The surface this binder covers is a stretch of beta strands and adjoining loops on the RanBD1 domain of human E3 SUMO-protein ligase RanBP2. It is rich in lysine and arginine, with acidic, aromatic and aliphatic side chains among them.

Target sequence: YFEPVVPLPDLVEVSSGEENEQVVFSHRAKLYRYDKDVGQWKERGIGDIKILQNYDNKQVRIVMRRDQVLKLCANHRITPDMTLQNMKGTERVWLWTACDFADGERKVEHLAVRFKLQDVADSFKKIFDEAKTAQEK

The binder is an antibody Fv, numbered sequentially along each chain, and it starts as: VH: QITLKESGPTLVKPTQTLTLTCTVSGFSLTDYDVNWIRQPPGKALEWLGVIFKKGGKFYNAAFMSRLTITKDNSKNQVVLTMNNMDPVDTATYYCARIYNNQLEMTTDYWGQGTLVTVSS VL: DIQMTQSPSSLSASVGDRVTITCKASQDDDMRIAWYQQKPGKAPKLLIYDDLRRATGVPDRFSGSGYGTDFTFTISSLQPEDIATYFCQQNDDFIVTFGQGTKLEIK

The two are predicted to dock like this:
């Protein structure tokens, strides 16, 4: 066995990150991505959208996996400048912009999430805002 | 007053191309998406396709090989073109405005419809 | 594509009766359902959208409900002017599907 003269360094615990995160929100939803080439919203996935909070540093992110195949359709931090906006004509849809990593590379995405029930949409907004504020400390 | 009105030929021969024009009033085509829907006599509604306010299009797979939807925002017109018409395409053709919820294809205002008969 | 199976295909009822029409989706895609009324010789009219919301000017006797794959449209007390064919509608990733319709007649 011959490796480079410098062995692979022990990286700080590079894990999935979910072992050290608490699920503070999880609910079935439909996620959309704005397709600038066509000029319209296109379905990106259906599954449980989650807000995860790191136990140690309180950093929060949105993670969502599609039903059945479990492939990521959302994966990004909730940044201090990120805001949820209403979509005209309903209160059960939230819009936001994120630098998303679900496809394995960073892309700026315009995202919308739709919930079946109004109280779930309200809870998502509340927990999103609380989690964002908590991590800014 | 929101209106949509379909116009074009009422009789088309097999293999010919149908062109229908939907003229809208009371709203802007830059603000609302428009569906084309047809109904064969005594049968269910069939969705043909949509043109979005920003110009994108999406067609029913069963018709996409012979269907084109275009619009001219300044003329308030949406145009349906369907090639290679057949007697089974005999139907009342509607244009209809999509409710102002960008994630739903619910239609809030319908044109009166125009009956197109395809026969020799 | 999601298929919408509507039942019954026709029914006959008396003024004042409660009428129920159902639509069943072929799979649960977290869709939203609209209901339309089409009177003879007329274009469809939107009655219910977003599963349960009445469109502007639609009487209280019309209502919608449902969750998952099973959706219901109800007329609580049938009136003579309710003679029509009723359709459900859903969309999935911009593909629009209609139920086959229910023809409602007054005895």
């Amino acid at each position: 066995y011959f490796e480079p003269v410098v062995p692979l360094p022990d990286l700080v615990e590079v894990s999935s990150g979910e072992e050290n995160e608490q699920v503070v929100f999880s609910h079935r939803a439909k996620l959309y991505r704005y397709d600038k080439d066509v000029g319209q919203w296109k379905e990106r996935g259906i599954g449980d959208i989650k807000i995860l909070q790191n136990y140690d540093n309180k950093q929060v992110r949105i993670v969502m996996r599609r039903d059945q195949v479990l492939k990521l359709c959302a994966n990004h931090r909730i940044t201090p400048d990120m805001t949820l906006q209403n979509m005209k004509g309903t209160e059960r849809v939230w819009l936001w912009t994120a630098c998303d990593f679900a496809d394995g590379e960073r892309k700026v995405e315009h995202l919308a999430v739709r919930f079946k029930l109004q109280d779930v949409a309200d809870s998502f907004k509340k927990i999103f805002d609380e989690a964002k504020t908590a991590q800014e400390k | 007053q929101i209106t949509l009105k379909e116009s074009g030929p009422t009789l088309v021969k097999p293999t010919q191309t149908l062109t229908l024009t939907c003229t809208v009033s009371g709203f802007s085509l830059t603000d609302y998406d428009v569906n084309w829907i047809r109904q064969p006599p005594g049968k269910a509604l069939e969705w043909l396709g949509v043109i979005f306010k920003k110009g994108g299009k999406f067609y029913n797979a069963a018709f996409m090989s012979r269907l084109t939807i275009t619009k001219d925002n300044s003329k308030n017109q949406v145009v349906l073109t369907m090639n290679n018409m057949d007697p089974v395409d005999t139907a009342t053709y509607y244009c209809a405005r999509i409710y102002n919820n960008q994630l739903e294809m619910t239609t809030d205002y319908w044109g009166q419809g125009t009956l197109v008969t395809v026969s020799s | 594509d999601i298929q919408m199976t509507q039942s019954p295909s026709s029914l006959s009822a008396s003024v004042g009766d409660r009428v129920t029409i159902t639509c069943k989706a072929s799979q649960d895609d977290d869709m939203r359902i609209a209901w339309y009324q089409q009177k003879p010789g007329k274009a469809p009219k939107l009655l219910i959208y977003d599963d349960l919301r009445r469109a502007t000017g639609v009487p209280d006797r019309f209502s919608g409900s449902g969750y998952g794959t099973d959706f219901t449209f109800t007329i609580s007390s049938l009136q003579p002017e309710d003679i029509a064919t009723y359709f459900c509608q859903q969309n999935d990733d911009f593909i629009v599907t209609f139920g086959q319709g229910t023809k409602l007649e007054i005895k």

Every structure described here is computed, and every gain, loss or neutral effect is likewise an estimate, with no measurement behind it. Each step modifies the running best, initially the starting design, and is compared with it.

Problem 1. What does heavy-chain G56->Y do in CDR-H2?

Solution. The predicted effect is neutral, so the starting design stays. A flexible glycine gives way to a large aromatic residue, but the antibody cannot be placed reliably on the target with either.

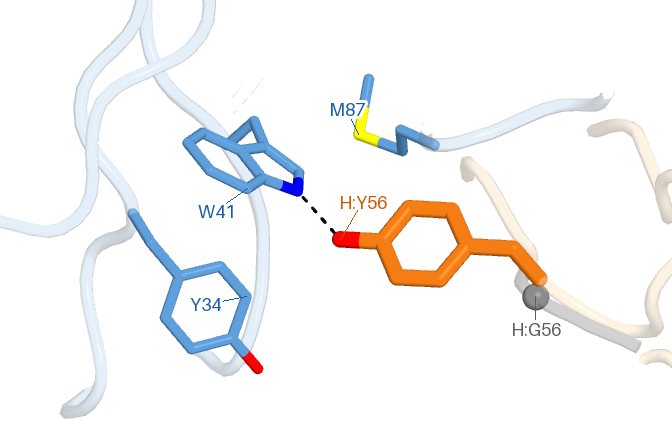
Heavy-chain G56->Y near target Y34, W41 and M87, with the old binder laid onto the new pose, the old residue gray, the new one orange and target residues blue. Dashes in these pictures mark polar contacts in a single prediction; the text follows the consensus of the predictions, so the two can differ.

Problem 2. How does heavy-chain F52->T, also in CDR-H2, fare?

Solution. It brings a predicted loss and is dropped. Threonine replaces an aromatic ring with a small polar group, though the binding geometry is too uncertain to identify a lost contact.

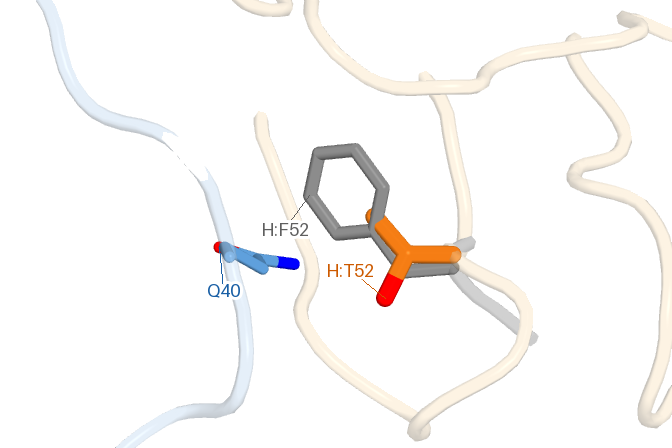
Heavy-chain F52->T, overlaid beside target Q40.

Problem 3. What follows from combining heavy-chain F52->W, heavy-chain N101->E in CDR-H3 and light-chain D92->L in CDR-L3?

Solution. The modelled interaction gets weaker, and none is kept. The ring grows, one loop gains an acid and another loses one. Neither design docks convincingly, and no substitution can be blamed individually.

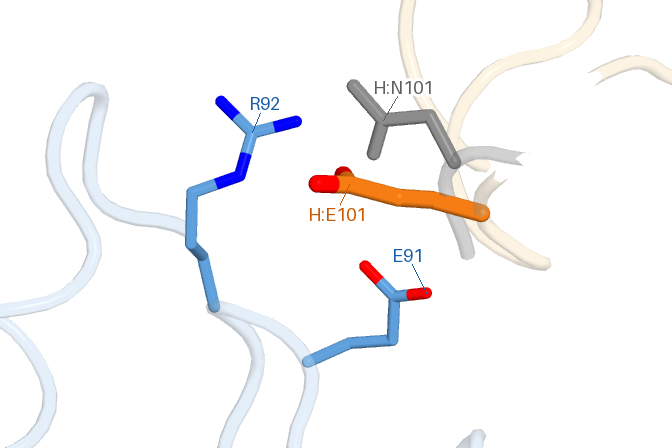
Heavy-chain N101->E, overlaid near target E91 and R92.

Problem 4. Does light-chain D50->Q in CDR-L2 help or hurt?

Solution. The predicted effect is negative, so aspartate stays. Removing a negative charge might reduce attraction to this basic surface, but that inference has no dependable structure behind it.

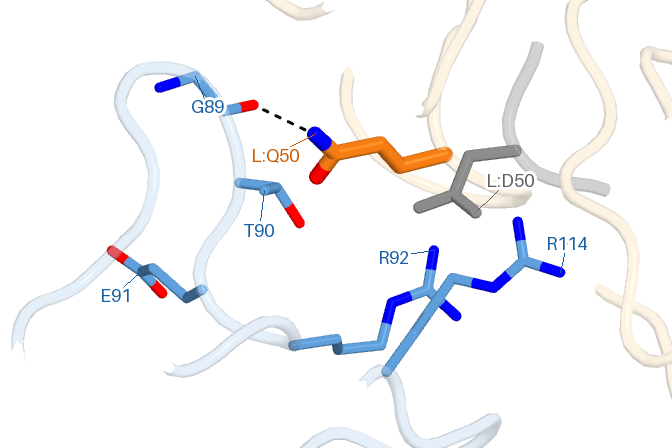
Light-chain D50->Q with target G89, T90, E91, R92 and R114.

Problem 5. What if heavy-chain F52->W comes with light-chain M31->G in CDR-L1 and light-chain F94->G in CDR-L3?

Solution. The modelled interface deteriorates, and the set is discarded. The glycines remove hydrophobic side chains and may loosen their loops, although the unsettled placement leaves the cause open.

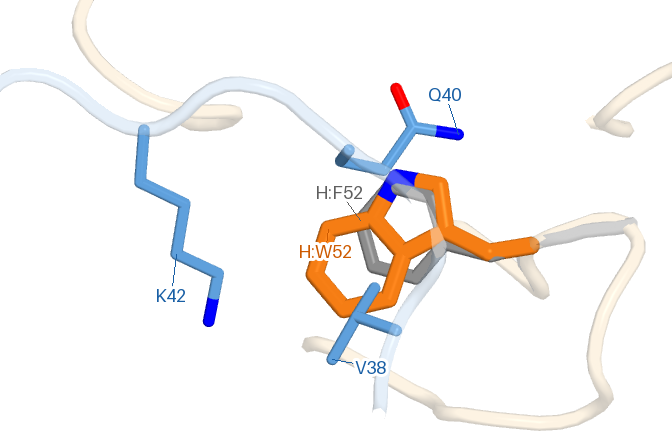
Heavy-chain F52->W, overlaid near target V38, Q40 and K42.

Problem 6. What is the effect of light-chain D93->N in CDR-L3?

Solution. The result is a predicted loss, leaving the running best unchanged. Asparagine keeps the shape of aspartate without its charge. There are no trustworthy contacts to explain the difference.

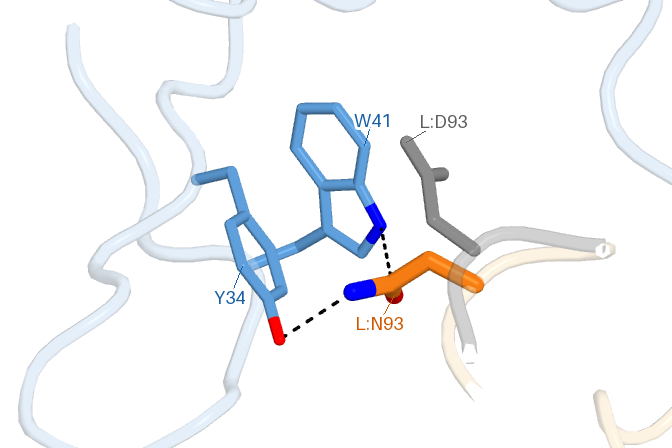
Light-chain D93->N, overlaid near target Y34 and W41.

Problem 7. How does the design respond to light-chain R32->W in CDR-L1?

Solution. The modelled interaction stays about the same, and tryptophan is not adopted. Exchanging a long cation for a bulky aromatic group leaves the binding mode unresolved.

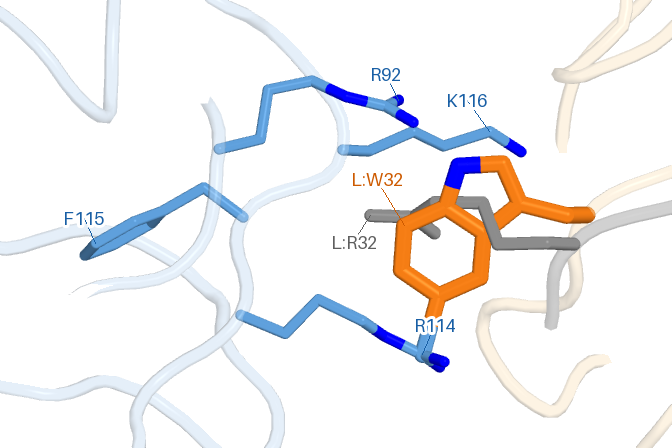
Light-chain R32->W with target R92, R114, F115 and K116.

Problem 8. What about light-chain D29->T in the same loop?

Solution. The modelled interaction weakens, so aspartate is retained. Threonine removes a charge and adds branching next to the backbone. Either could matter, but neither model is firm enough to tell.

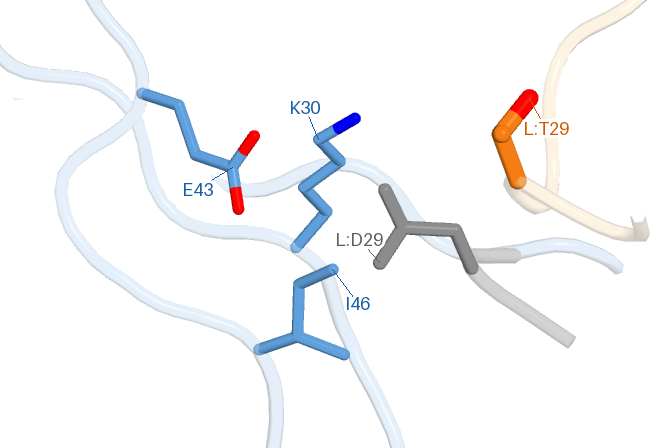
Light-chain D29->T with target K30, E43 and I46.

Problem 9. What comes of heavy-chain F52->Q and K54->W in CDR-H2, together with light-chain D51->E in CDR-L2?

Solution. The predicted effect is negative, and all three are dropped. CDR-H2 has its aromatic bulk relocated and loses a positive charge, while the light-chain acid lengthens. The docking remains too doubtful to supply a reason.

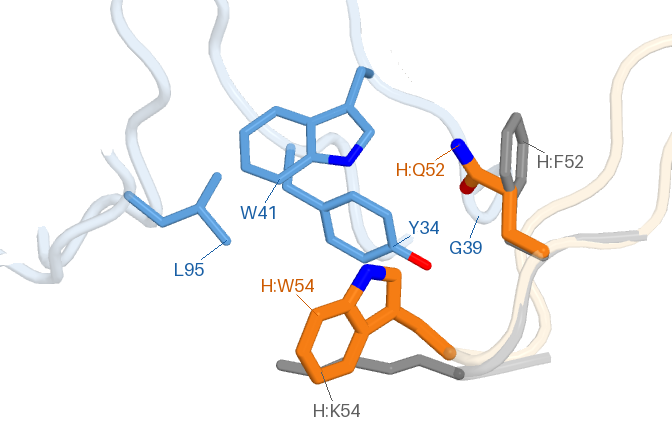
Heavy-chain K54->W and F52->Q, overlaid near target Y34, G39, W41 and L95.

Problem 10. Does heavy-chain N100->H in CDR-H3 make a difference?

Solution. There is little predicted change, so asparagine stays. Both side chains can form hydrogen bonds, and neither gives the antibody a well-defined position.

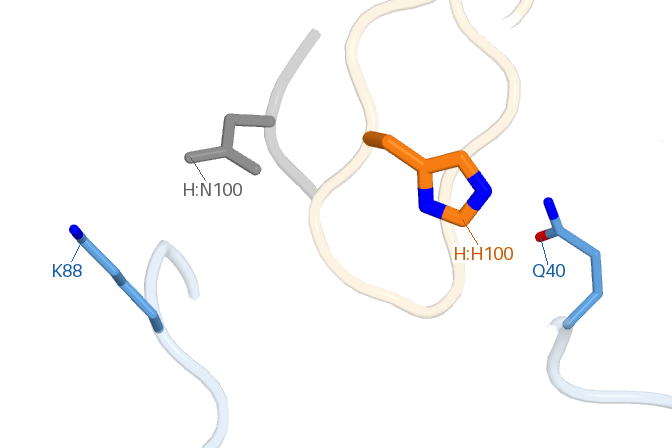
Heavy-chain N100->H with target Q40 and K88.

Problem 11. How do heavy-chain F52->Q and G56->Y perform alongside light-chain M31->Q?

Solution. The predicted effect is neutral, and the set is left behind. Two hydrophobic residues become amides while CDR-H2 gains a ring elsewhere. With the complex still uncertain, small effects cannot be distinguished from cancelling ones.

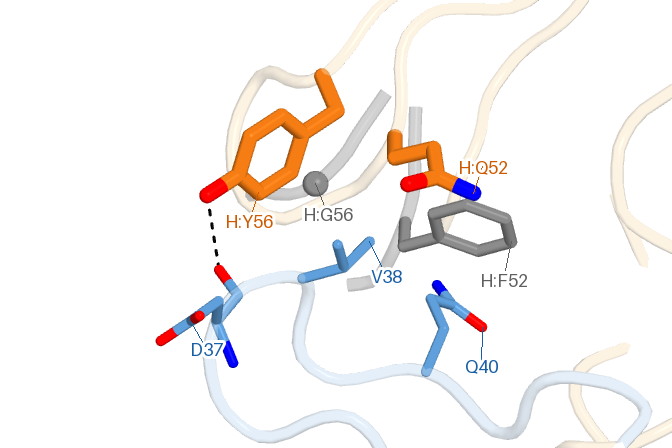
Heavy-chain G56->Y and F52->Q with target D37, V38 and Q40.

Problem 12. What happens with light-chain D29->H, M31->Y and D93->N together?

Solution. The modelled interface deteriorates, and nothing carries forward. Two acids disappear as CDR-L1 gains two rings. The result echoes steps 6 and 8, again without interpretable contacts.

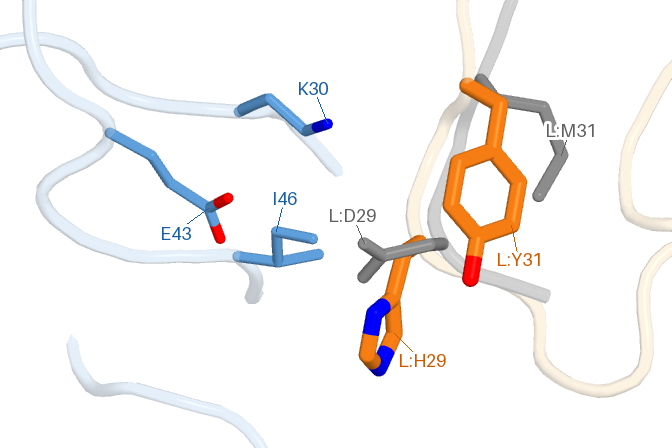
Light-chain D29->H and M31->Y with target K30, E43 and I46.

Problem 13. What does heavy-chain E104->Q do in CDR-H3?

Solution. It produces a predicted loss, and glutamate stays. Because glutamine is nearly the same size, the charge probably matters, although no partner can be assigned from these models.

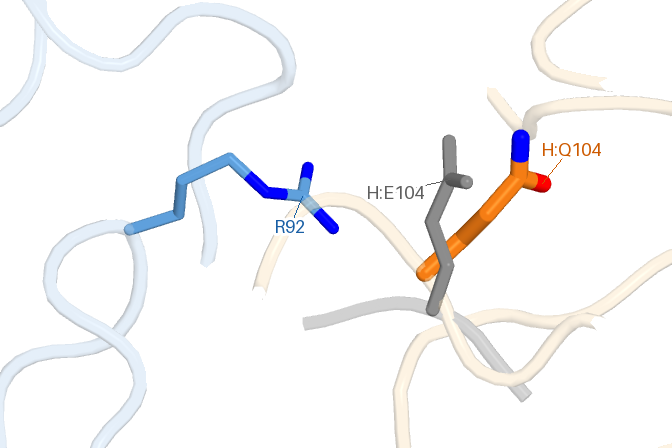
Heavy-chain E104->Q, overlaid beside target R92.

Problem 14. What results from heavy-chain Y99->M and M105->K in CDR-H3, plus light-chain R32->T in CDR-L1?

Solution. The predicted gain is large, and this becomes the running best. The antibody, previously without a reliable placement, now has definable contacts. Heavy-chain K105 hydrogen-bonds to target Q40, light-chain T32 rests against target R114, and heavy-chain M99 has no consistent partner on the target.

Removing an arginine near target R114 may relieve repulsion. Yet tryptophan also removes that charge in step 7 with no predicted gain, so the small size of threonine or the heavy-chain substitutions may matter. The credit belongs to the three together.

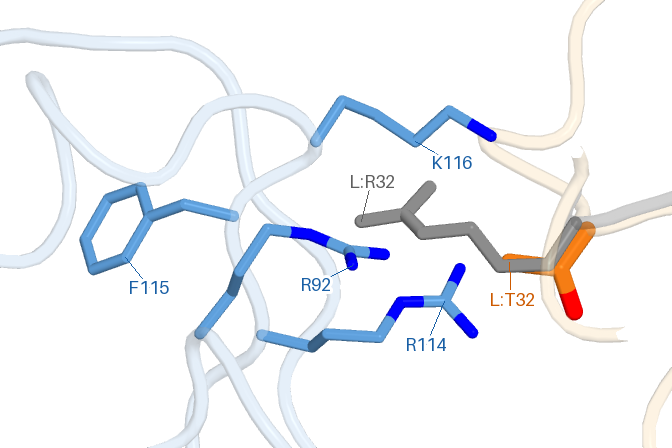
Light-chain R32->T with target R92, R114, F115 and K116.

Problem 15. How does heavy-chain Q102->W in CDR-H3 fare with light-chain D30->Y in CDR-L1 and light-chain D93->A?

Solution. The modelled interaction is about as strong as before, and the set is not kept. Heavy-chain position 102 trades contact with target W41 for the loop from K88 to T90. Light-chain Y30 packs more widely than aspartate, reaching target R28, A29 and I46, and light-chain D92 gains a salt bridge to target K30.

However, light-chain A93 loses the hydrogen bond to the target E43 backbone, and heavy-chain D33 and F52 lose contacts with target Q40 and V38, respectively. These changes plausibly offset each other.

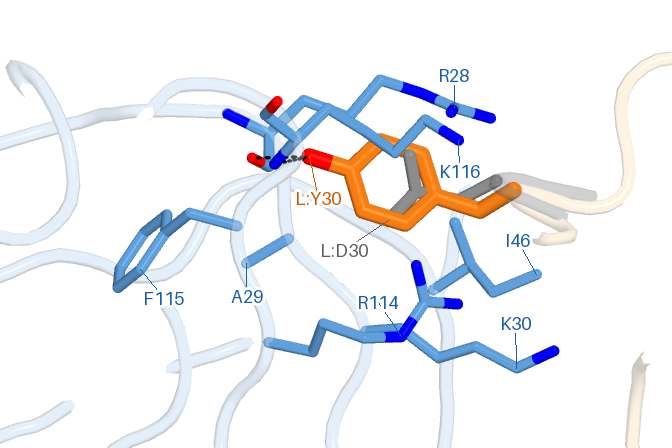
Light-chain D30->Y with target R28, A29, K30, I46 and R114 through K116.

Problem 16. What does light-chain D30->M do on its own?

Solution. The modelled interface improves, giving a new running best. The aspartate uses its backbone to hydrogen-bond with target K30 and R114, and it lies against target K116. Methionine keeps the latter two contacts and packs against target R28, A29, K30 and I46. A flexible nonpolar chain probably suits this patch, since lysine and arginine have hydrocarbon stems beneath their charged tips.

Elsewhere, heavy-chain K54 gains a hydrogen bond to the target K36 backbone, light-chain framework Y67 meets target L117, and light-chain D92 forms a salt bridge with target K30.

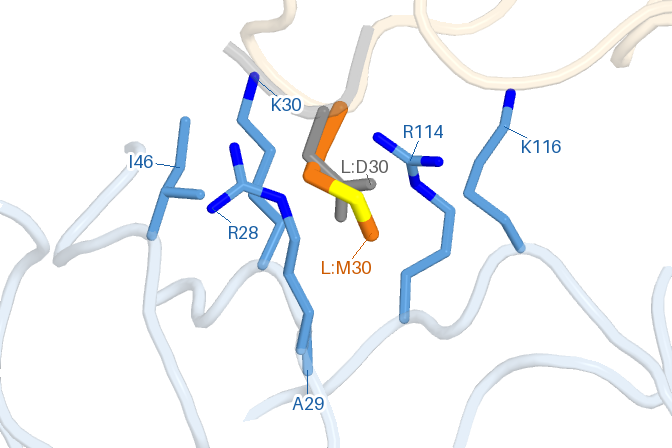
Light-chain D30->M with target R28, A29, K30, I46, R114 and K116.

Problem 17. What is the combined effect of heavy-chain F52->W and Q102->T with light-chain D93->N?

Solution. The predicted effect is slightly positive, and all three join the running best. Heavy-chain W52 covers target V38 and Q40 as phenylalanine does, while heavy-chain T102 only grazes target M87 and gives up a marginal contact with target W41. Light-chain N93 replaces an acid close to target E43 with an amide that hydrogen-bonds to it.

Relief of repulsion is a plausible contribution, but it is not isolated here. The same substitution alone gives a predicted loss in step 6, so any benefit seems to depend on the surrounding design.

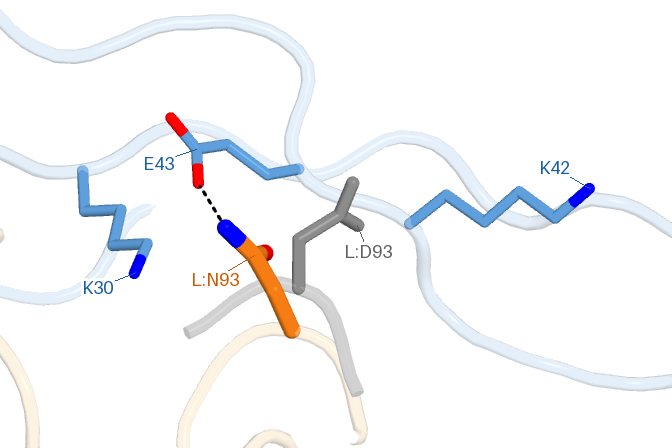
Light-chain D93->N with target K30, K42 and E43.

Problem 18. How does light-chain R53->K in CDR-L2 compare?

Solution. The predicted effect is neutral, so arginine stays. Both residues form a salt bridge with target E91, which may explain the tie. Lysine adds packing and a hydrogen bond to the backbone of target G89, and light-chain D50 bonds to target T90, but light-chain N93 loses its bond to target E43.

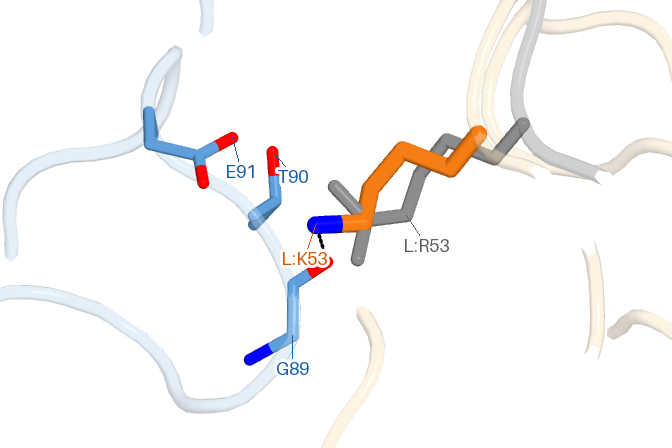
Light-chain R53->K with target G89, T90 and E91.

Problem 19. What follows from light-chain D28->W and M30->Y in CDR-L1, together with light-chain R53->Y?

Solution. The modelled interaction gets weaker, and the set is rejected. Light-chain position 28 goes from brushing target R28 to lying against target I46. Light-chain Y30 keeps the packing partners of methionine and adds hydrogen bonds to the target backbone. Light-chain Y53 hydrogen-bonds to target T90 and the E91 backbone but forfeits the salt bridge.

Light-chain D29 and D92 also lose their bonds to target K30, although the former gains a salt bridge to target R28. The lost interactions may outweigh the new ones, but no single substitution can be blamed.

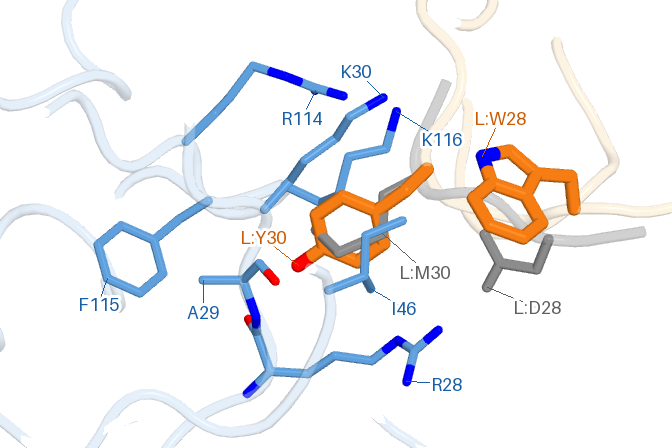
Light-chain M30->Y and D28->W with target R28, A29, K30, I46 and R114 through K116.

The overall best is the design from step 17, a large predicted gain over the start: VH: QITLKESGPTLVKPTQTLTLTCTVSGFSLTDYDVNWIRQPPGKALEWLGVIWKKGGKFYNAAFMSRLTITKDNSKNQVVLTMNNMDPVDTATYYCARIMNNTLEKTTDYWGQGTLVTVSS VL: DIQMTQSPSSLSASVGDRVTITCKASQDDMMTIAWYQQKPGKAPKLLIYDDLRRATGVPDRFSGSGYGTDFTFTISSLQPEDIATYFCQQNDNFIVTFGQGTKLEIK

It carries heavy-chain F52->W, Y99->M, Q102->T and M105->K, with light-chain D30->M, R32->T and D93->N, and its interface is modelled with confidence.

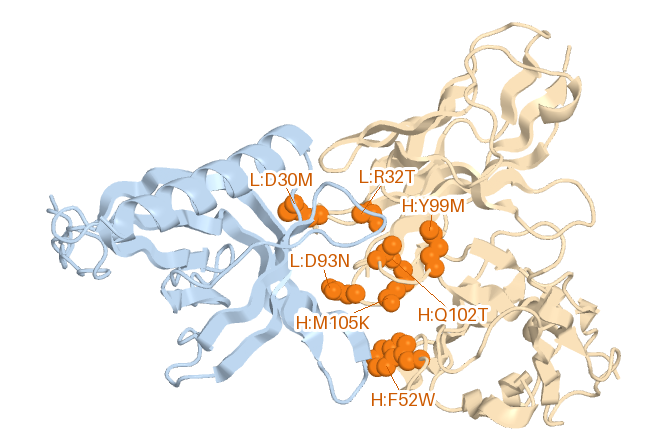
The whole final complex, with the target pale blue, the binder pale orange and side chains that differ from the start as orange spheres.

The predictions favor a binder that meets this target's basic residues with well-placed acids. Heavy-chain E104 pairs with target K30 and R114, light-chain D50 with target R92, light-chain D51 with target R92 and K116, and light-chain D92 with target K30. Opposite the target's acids, the models accept arginine or lysine at light-chain 53, facing target E91, and in the final context an amide at light-chain 93, facing target E43.

For packing, they favor methionine at light-chain 30 and, as part of a combination, a small threonine at light-chain 32. The accompanying heavy-chain M99 and K105 are not among the final contacts, so their role remains uncertain. Heavy-chain L103 sits against target Y32, W41, M87, V93 and A112, while aromatic heavy-chain W52 and light-chain F94 together cover target V38, Q40 and K42.

The predictions argue against neutralizing heavy-chain E104 or light-chain D29 or D50, and against threonine at heavy-chain 52, although these are tested only in the starting design. They also give no reward for combinations that add aromatic bulk while sacrificing existing salt bridges and hydrogen bonds.